Minibinder design against a Natrialba FMN-binding protein

The target is a pyridoxamine 5'-phosphate oxidase-related FMN-binding protein from Natrialba, possibly a single domain of it.

Target sequence: MTQRKRPETQPLGDGNATAWTDARGRLAAADYYWLATVHSDGRPHVRPLLAVWVADAMYFCSGAATRKSGYLTAVPSCSLATETDTFHFVVEGEATKRSDETALQDVAGAYATKYEWEVEVRDGAFYAAGAPTAGEPPYEVYEVTPETVFGFGLDASVSSTRWQFE

The starting binder has 81 residues: GFQEKHSKMAKRLQEKFKKAKTAEEKRKVVNELVRIYKEMMSDKDPSYKDKIAARVKYMDVLLDMLDDIEEIEEREREKRR

Co-folded model of the target and the binder:
């Protein structure tokens, strides 16, 4: 993998670009996100979900039997979009399933902190009696390492910014 | 808690949806879930975090149900050709 952890930052208009470390914090703080995946017939498929930022990637979970889990298995390309009071974001990348216990425990901790959602990490997935998703357990954990992020700052003095991780 | 309550309610309607045999019967379950969703969104008492999680849950469930209904109706149209 050749993706950079420190992106190239490009203002997309007049005004000041936002540094990635500031934007990352705002992206991570968003309430929830819309995930776009590729439908089996090539059409877009969009679903709302809760997601967290850990280390250098966004993470979300998905019931193994859901449509989006099947679509991501076939085509990992995806995007996440969100709006906050200060920024609108689009994250583009590929979703990769993670099953190692250390990563899943870190992601579970982030979910507990951000959303007060407690999960059991077991057999490479999340289990919980109630979940903020349509699917049933096991909830598979997906990592989206950004390839490109766009941010649209809502303050008039802030330019729209592109962060390129390739 | 409040999030667990909504998960149980959504699960009950998902089971009712699975038992319904026709697209029309399934749409009645969708309409019931829409009413519950609207009531939940108007409730002033739940914590912000509980409301966010419940919103995502109900929207996700509704969208899956509508996809399921469309698949049933598409299969029925294909049989009639």
């Amino acid at each position: 993998m050749t993706q950079r952890k420190r992106p190239e930052t490009q203002p997309l208009g007049d005004g000041n670009a936002t540094a990635w470390t500031d934007a990352r914090g705002r992206l991570a703080a968003a309430d929830y996100y819309w995930l776009a995946t590729v439908h089996s017939d090539g059409r877009p498929h969009v679903r709302p979900l809760l997601a967290v930022w850990v280390a250098d990637a966004m993470y979300f979970c998905s019931g193994a039997a859901t449509r989006k889990s099947g679509y991501l298995t076939a085509v990992p390309s995806c995007s996440l979009a969100t709006e906050t009071d200060t920024f609108h974001f689009v994250v583009e990348g590929e979703a990769t399933k993670r099953s190692d216990e250390t990563a899943l425990q870190d992601v579970a901790g982030a979910y507990a902190t951000k959303y007060e959602w407690e999960v059991e990490v077991r057999d490479g997935a999340f289990y919980a009696a109630g979940a903020p998703t349509a699917g049933e357990p096991p909830y598979e954990v997906y990592e989206v390492t950004p390839e490109t992020v766009f941010g649209f700052g809502l303050d008039a003095s802030v330019s729209s910014t592109r962060w390129q991780f390739e | 808690g409040f999030q667990e309550k909504h998960s149980k309610m959504a699960k009950r309607l998902q089971e009712k949806f699975k038992k319904a045999k026709t697209a029309e019967e399934k749409r009645k379950v969708v309409n019931e879930l829409v009413r519950i969703y609207k009531e939940m969104m108007s409730d002033k008492d739940p914590s912000y975090k509980d409301k966010i999680a419940a919103r995502v849950k109900y929207m996700d469930v509704l969208l899956d149900m509508l996809d399921d209904i469309e698949e049933i109706e598409e299969r029925e149209r294909e049989k009639r050709r």

The target's site includes Asp31, Tyr32 and Trp34, the stretch from Arg47 to Leu50, Arg67 and Lys68, Tyr115 and Glu116, and a loop from Ala129 to Glu136. The binder meets it with helices 1 and 3. All structures and binding outcomes here are computed predictions, with no affinity measurements behind them. Each trial makes replacements in the parent, the best design so far, and is compared with it.

Trial 1 puts alanine in place of Val56, a helix 3 residue nestled against the target's Tyr32, Pro48, Leu49 and Leu50. The result is a large predicted loss, and the parent stays. The binder cannot be placed reliably, perhaps because alanine is too small to cover this hydrophobic patch.

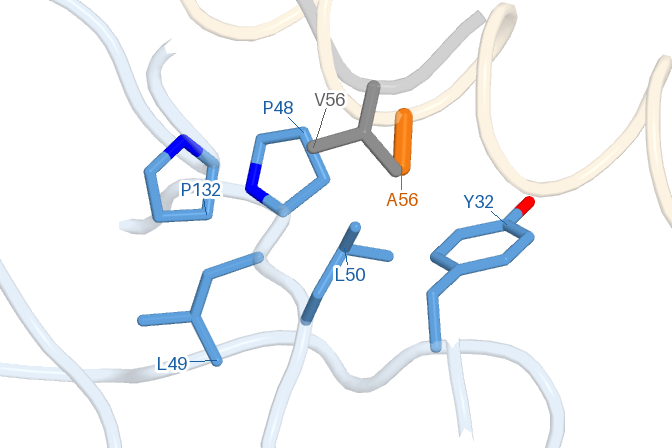
Alanine in place of binder Val56 near target Tyr32, Pro48, Leu49 and Leu50, with the old side chain gray, the new one orange and target residues blue. Each close-up shows one of several predicted models, with close polar atoms joined by dashes; the text follows the consensus of the predictions, so the two can differ.

Trial 2 has lysine in place of Asp64, which forms a salt bridge from helix 3 to the target's Arg47. By the model, this design is far less likely to bind, and it is dropped. Its position on the target is uncertain; a positive charge facing arginine is probably repelled.

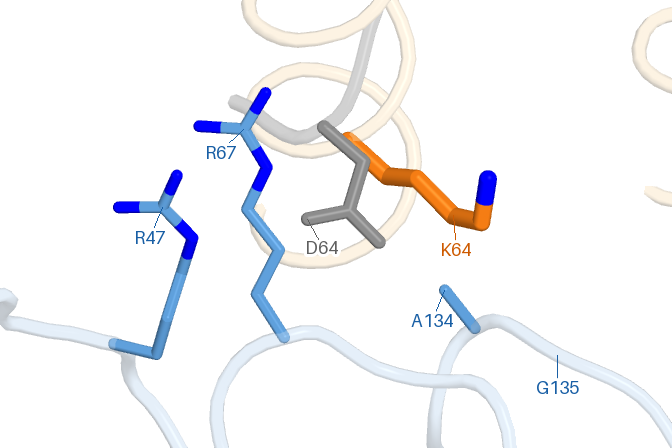
Lysine in place of binder Asp64, with target Arg47 and Arg67.

Trial 3 combines isoleucine in place of Asp60 with alanine in place of Leu63, both on helix 3. Asp60 pairs with the target's Arg47 and hydrogen-bonds to Thr133 and the Ala134 backbone, while Leu63 lies against Arg47. The pair is predicted to be severely damaging and is discarded. No dependable binding arrangement emerges. Lost polar bonds, reduced packing or both could be responsible.

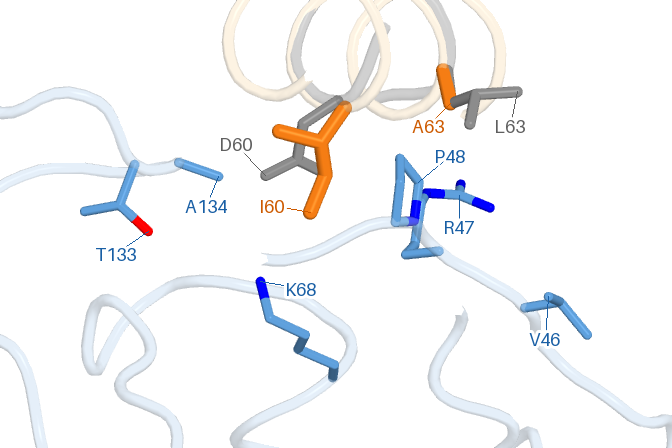
Isoleucine in place of binder Asp60 and alanine in place of Leu63, with target Arg47, Thr133 and Ala134.

Trial 4 tries isoleucine in place of Lys49, the helix 3 salt-bridge partner of the target's Glu116. This brings a predicted gain and becomes the parent. Ile49 packs against the target's Tyr115, whose backbone also gains a hydrogen bond from the binder's Gln3. Nonpolar contact with tyrosine seems worth more here than the salt bridge, even though the binder's Asp50 now sits near the similarly charged Glu116.

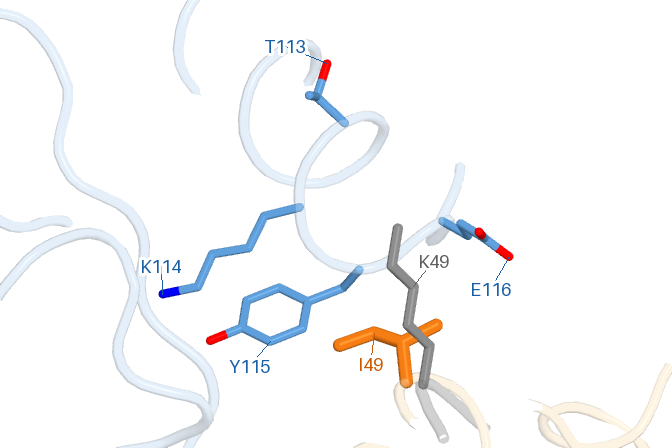
Isoleucine in place of binder Lys49, with target Tyr115 and Glu116.

Trial 5 uses alanine in place of Ser7 and lysine in place of Arg55. In the parent, Ser7 on helix 1 only grazes the target's Gly130 and Ala131, and Arg55 on helix 3 rests on Tyr32. The combination is predicted to be advantageous, and both replacements carry forward. Ala7 settles against Gly130, and Lys55 adds a hydrogen bond to its packing on Tyr32. Either closer fit may help, as may alanine's preference for helices.

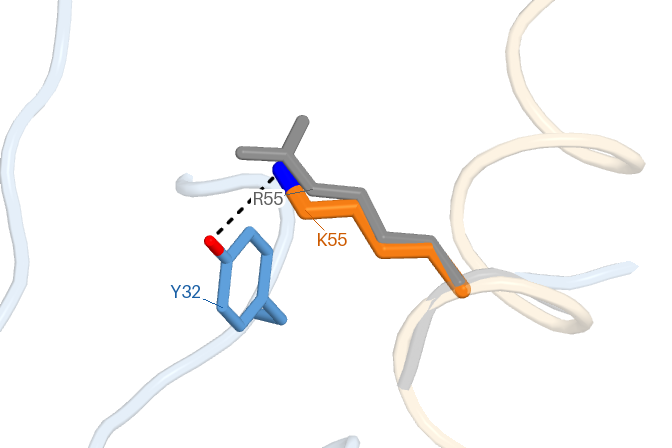
Lysine in place of binder Arg55, with target Tyr32.

Trial 6 places two replacements on helix 3: lysine in place of Ile52, which touches the target's Asp31 and Tyr32, and glutamate in place of Asp67, which pairs with the target's Arg47 and Arg67. A large predicted loss leaves the parent unchanged. Glu67 keeps both arginine partners, and Lys52 forms a salt bridge with Asp31, but the binder's positions 52 and 59 both lose Tyr32. Uncovering that ring is a plausible cost, though neither replacement is tested alone.

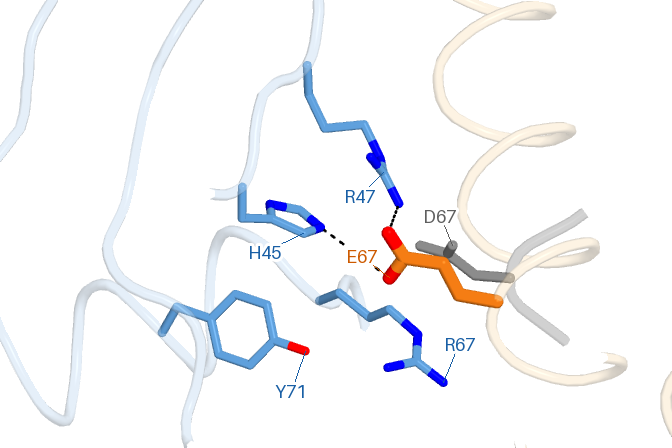
Glutamate in place of binder Asp67, with target Arg47 and Arg67.

Trial 7 pairs histidine in place of Tyr48, which hydrogen-bonds from helix 3 to the target's Asp31, with methionine in place of Asp60. Besides bonding to the target's Thr133 and Ala134, Asp60 now bridges both Arg47 and Lys68. The model makes this design less likely to bind, so it is set aside. His48 preserves the Asp31 contact. Met60 packs against the target's Pro48, Thr133 and Ala134 but gives up the polar bonds, the likelier source of the loss.

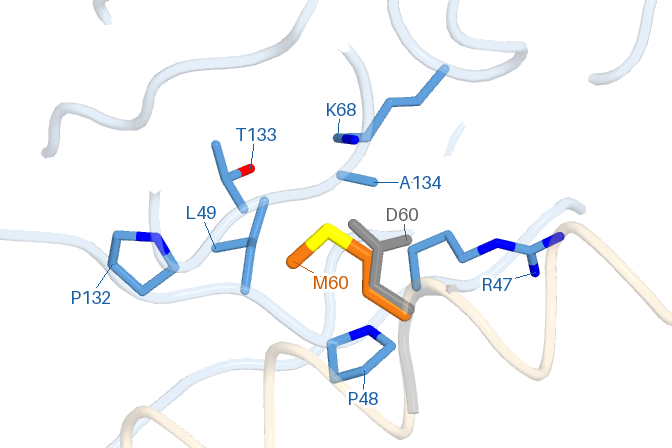
Methionine in place of binder Asp60, with target Arg47, Pro48, Lys68, Thr133 and Ala134.

Trial 8 tests methionine in place of Asp60 alone, at the same meeting point of the target's Arg47, Lys68 and Thr133. It is predicted to be very damaging and is not kept. Met60 packs as before, and in both trials the binder's Val61 loses the target's Ala134. Nonpolar bulk apparently cannot replace a carboxylate that balances positive charge and accepts hydrogen bonds. The contacts do not explain why the loss is milder with His48.

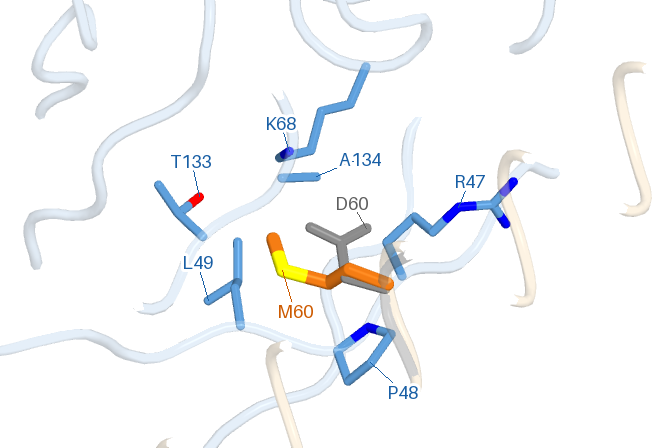
Methionine alone in place of binder Asp60, with target Arg47, Lys68, Thr133 and Ala134.

Trial 9 introduces tyrosine in place of Asp64 and asparagine in place of Asp68, helix 3 acids paired with the target's Arg47 and Arg67 respectively. The outcome is a predicted loss, and the parent stands. Tyr64 lies against the target's Thr66 and Ala134, Asn68 finds no lasting partner, and the binder's Asp60 loses its bridge to Arg47. As in trial 2, removing negative charge near these arginines appears costly.

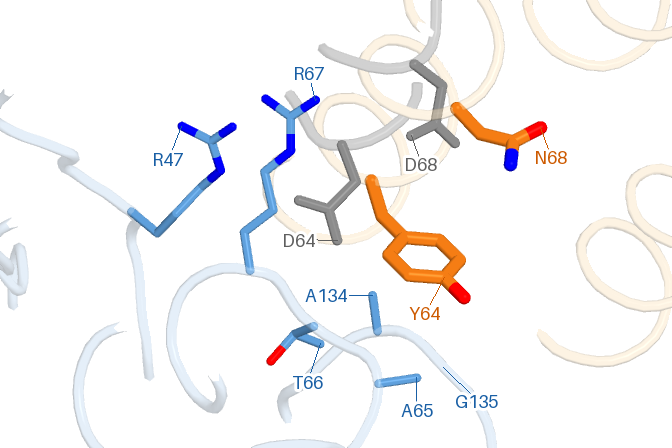
Tyrosine in place of binder Asp64 and asparagine in place of Asp68, with target Arg47, Thr66, Arg67 and Ala134.

Trial 10 sets asparagine in place of Ala7, next to the target's Gly130, and isoleucine in place of Met59, which reaches from helix 3 to the target's Tyr32, Trp34 and Pro48. Binding is less likely by the model, and neither is retained. Asn7 hardly meets Gly130, and Ile59 keeps only Pro48. The branched isoleucine may lack the reach for the aromatic rings, but the looser fit at position 7 could also matter.

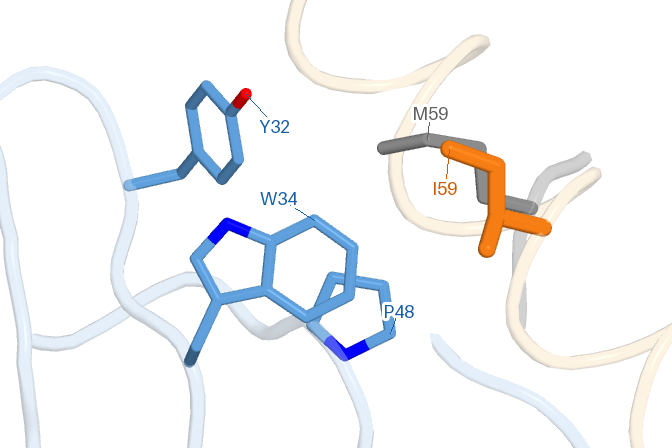
Isoleucine in place of binder Met59, with target Tyr32, Trp34 and Pro48.

Trial 11 takes valine in place of Ala54 and alanine in place of Lys57, both on helix 3. Ala54 has no stable target contact, while Lys57 lies along the target's Pro132 and Thr133 and hydrogen-bonds to the Ala131 and Thr133 backbone. Together they give a predicted gain and form the new parent. Val54 stays clear of the target, Ala57 touches only Pro132, and the binder's Lys55 loses its hydrogen bond to Tyr32. The contacts do not account for the gain; a small residue might let the loop sit more comfortably, or valine might improve the binder's own packing.

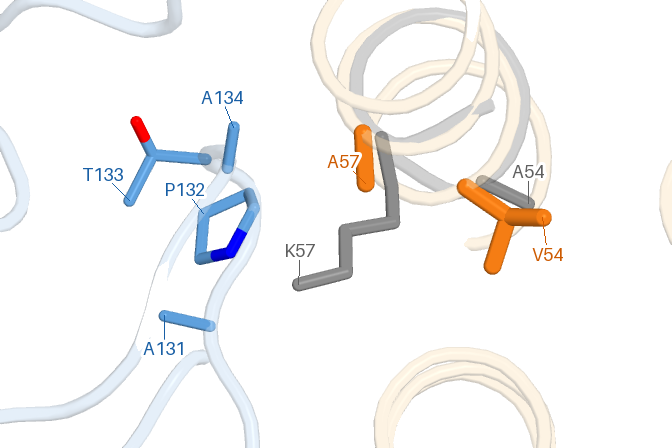
Alanine in place of binder Lys57 and valine in place of Ala54, with target Ala131, Pro132 and Thr133.

Trial 12 puts glutamate in place of Asp50, on helix 3 near the target's Glu116. The replacement is predicted to be damaging and is rejected. Glu50 still faces a like charge, and its extra length may worsen the repulsion.

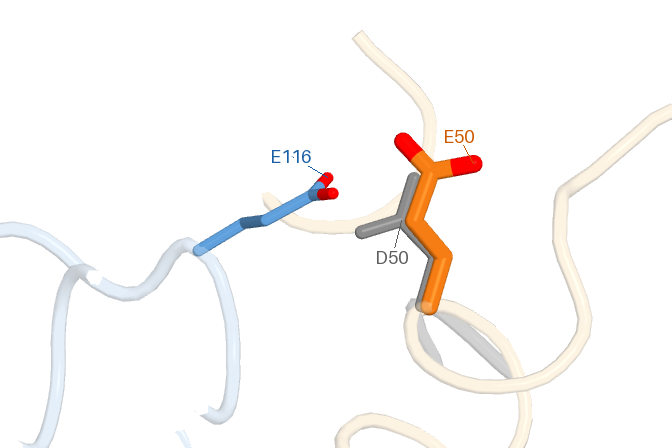
Glutamate in place of binder Asp50, with target Glu116.

Trial 13 changes helix 1, with leucine in place of Gln3, which hydrogen-bonds to the target's Tyr115 backbone, and histidine in place of Phe17, which has no regular target contact. A predicted loss follows, so the parent remains. Neither new residue holds onto the target. Leucine cannot supply the side-chain hydrogen bond, and histidine might disturb the binder's fold.

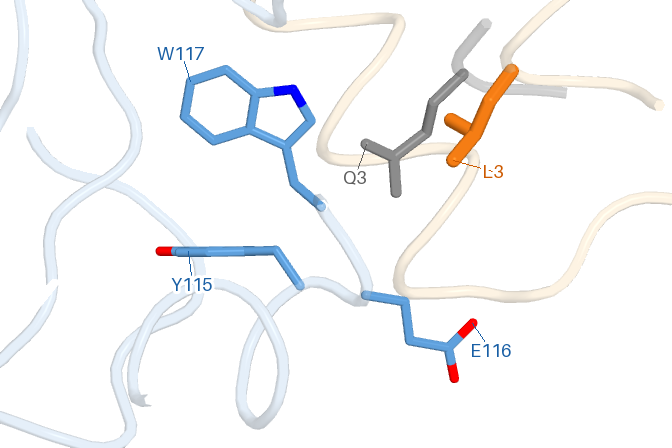
Leucine in place of binder Gln3, with target Tyr115 and Glu116.

Trial 14 has alanine in place of Lys11, which leans from helix 1 onto the target's Glu136. It is predicted to be tolerated, with no clear change, and is not carried forward. Ala11 loses the contact, while the binder's Gln14 gains a hydrogen bond to the target's Gly135 backbone. The lysine contact is either minor or compensated.

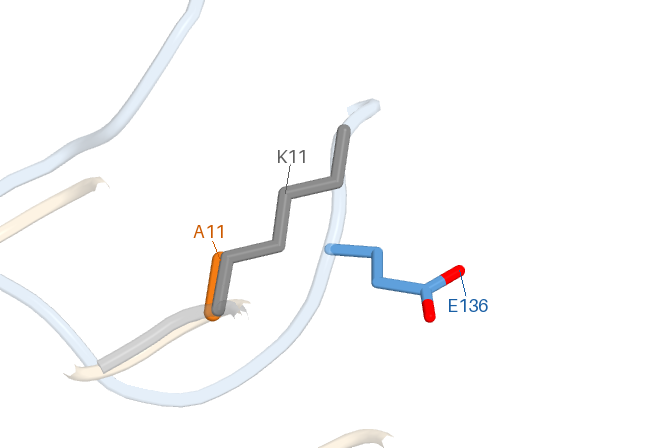
Alanine in place of binder Lys11, with target Glu136.

Trial 15 tries lysine in place of Glu15, a helix 1 acid close to the target's Glu136. By the model, binding is about equally likely, and the parent is retained. Lys15 removes the like-charge pairing but makes no persistent contact, suggesting that charge matters little here.

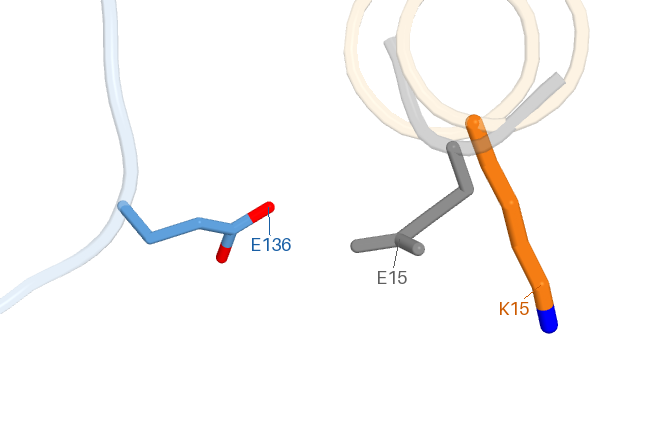
Lysine in place of binder Glu15, with target Glu136.

The best design is that of trial 11, carrying Ala7, Ile49, Val54, Lys55 and Ala57. Its interface is confidently modelled, and it is predicted to be far more likely to bind than the starting design.

Final sequence: GFQEKHAKMAKRLQEKFKKAKTAEEKRKVVNELVRIYKEMMSDKDPSYIDKIAVKVAYMDVLLDMLDDIEEIEEREREKRR

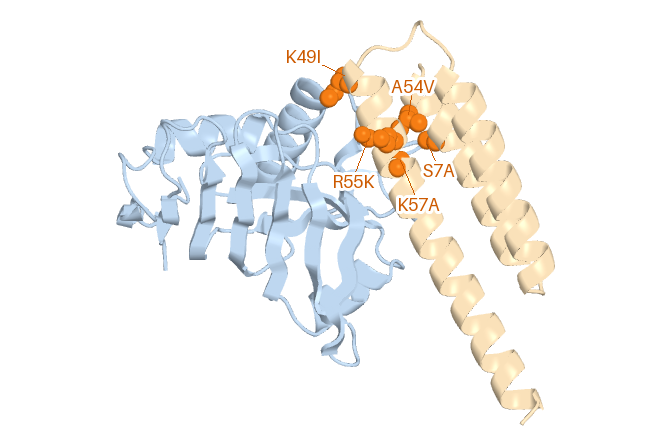
The final complex, with the target pale blue, the binder pale orange and side chains that differ from the start as orange spheres.

The predictions favor a binder whose helix 3 offers a nonpolar stretch followed by an acidic one. Val56 covers the target's hydrophobic patch, and isoleucine at binder position 49 suits the target's Tyr115. Ile52 and Met59 pack around the target's Tyr32 and look worth keeping, though they are only changed in pairs. Asp60 and Asp64 carry the charged part of the interface, with the binder's Asp67, Asp68 and Glu71 also facing the target's arginines. Paired replacements support small residues at binder positions 7 and 57, lysine at 55 and glutamine at 3, while positions 11 and 15 seem permissive. The predictions argue against shrinking Val56, making position 60 hydrophobic, putting positive charge at 64, or lengthening the acid at 50.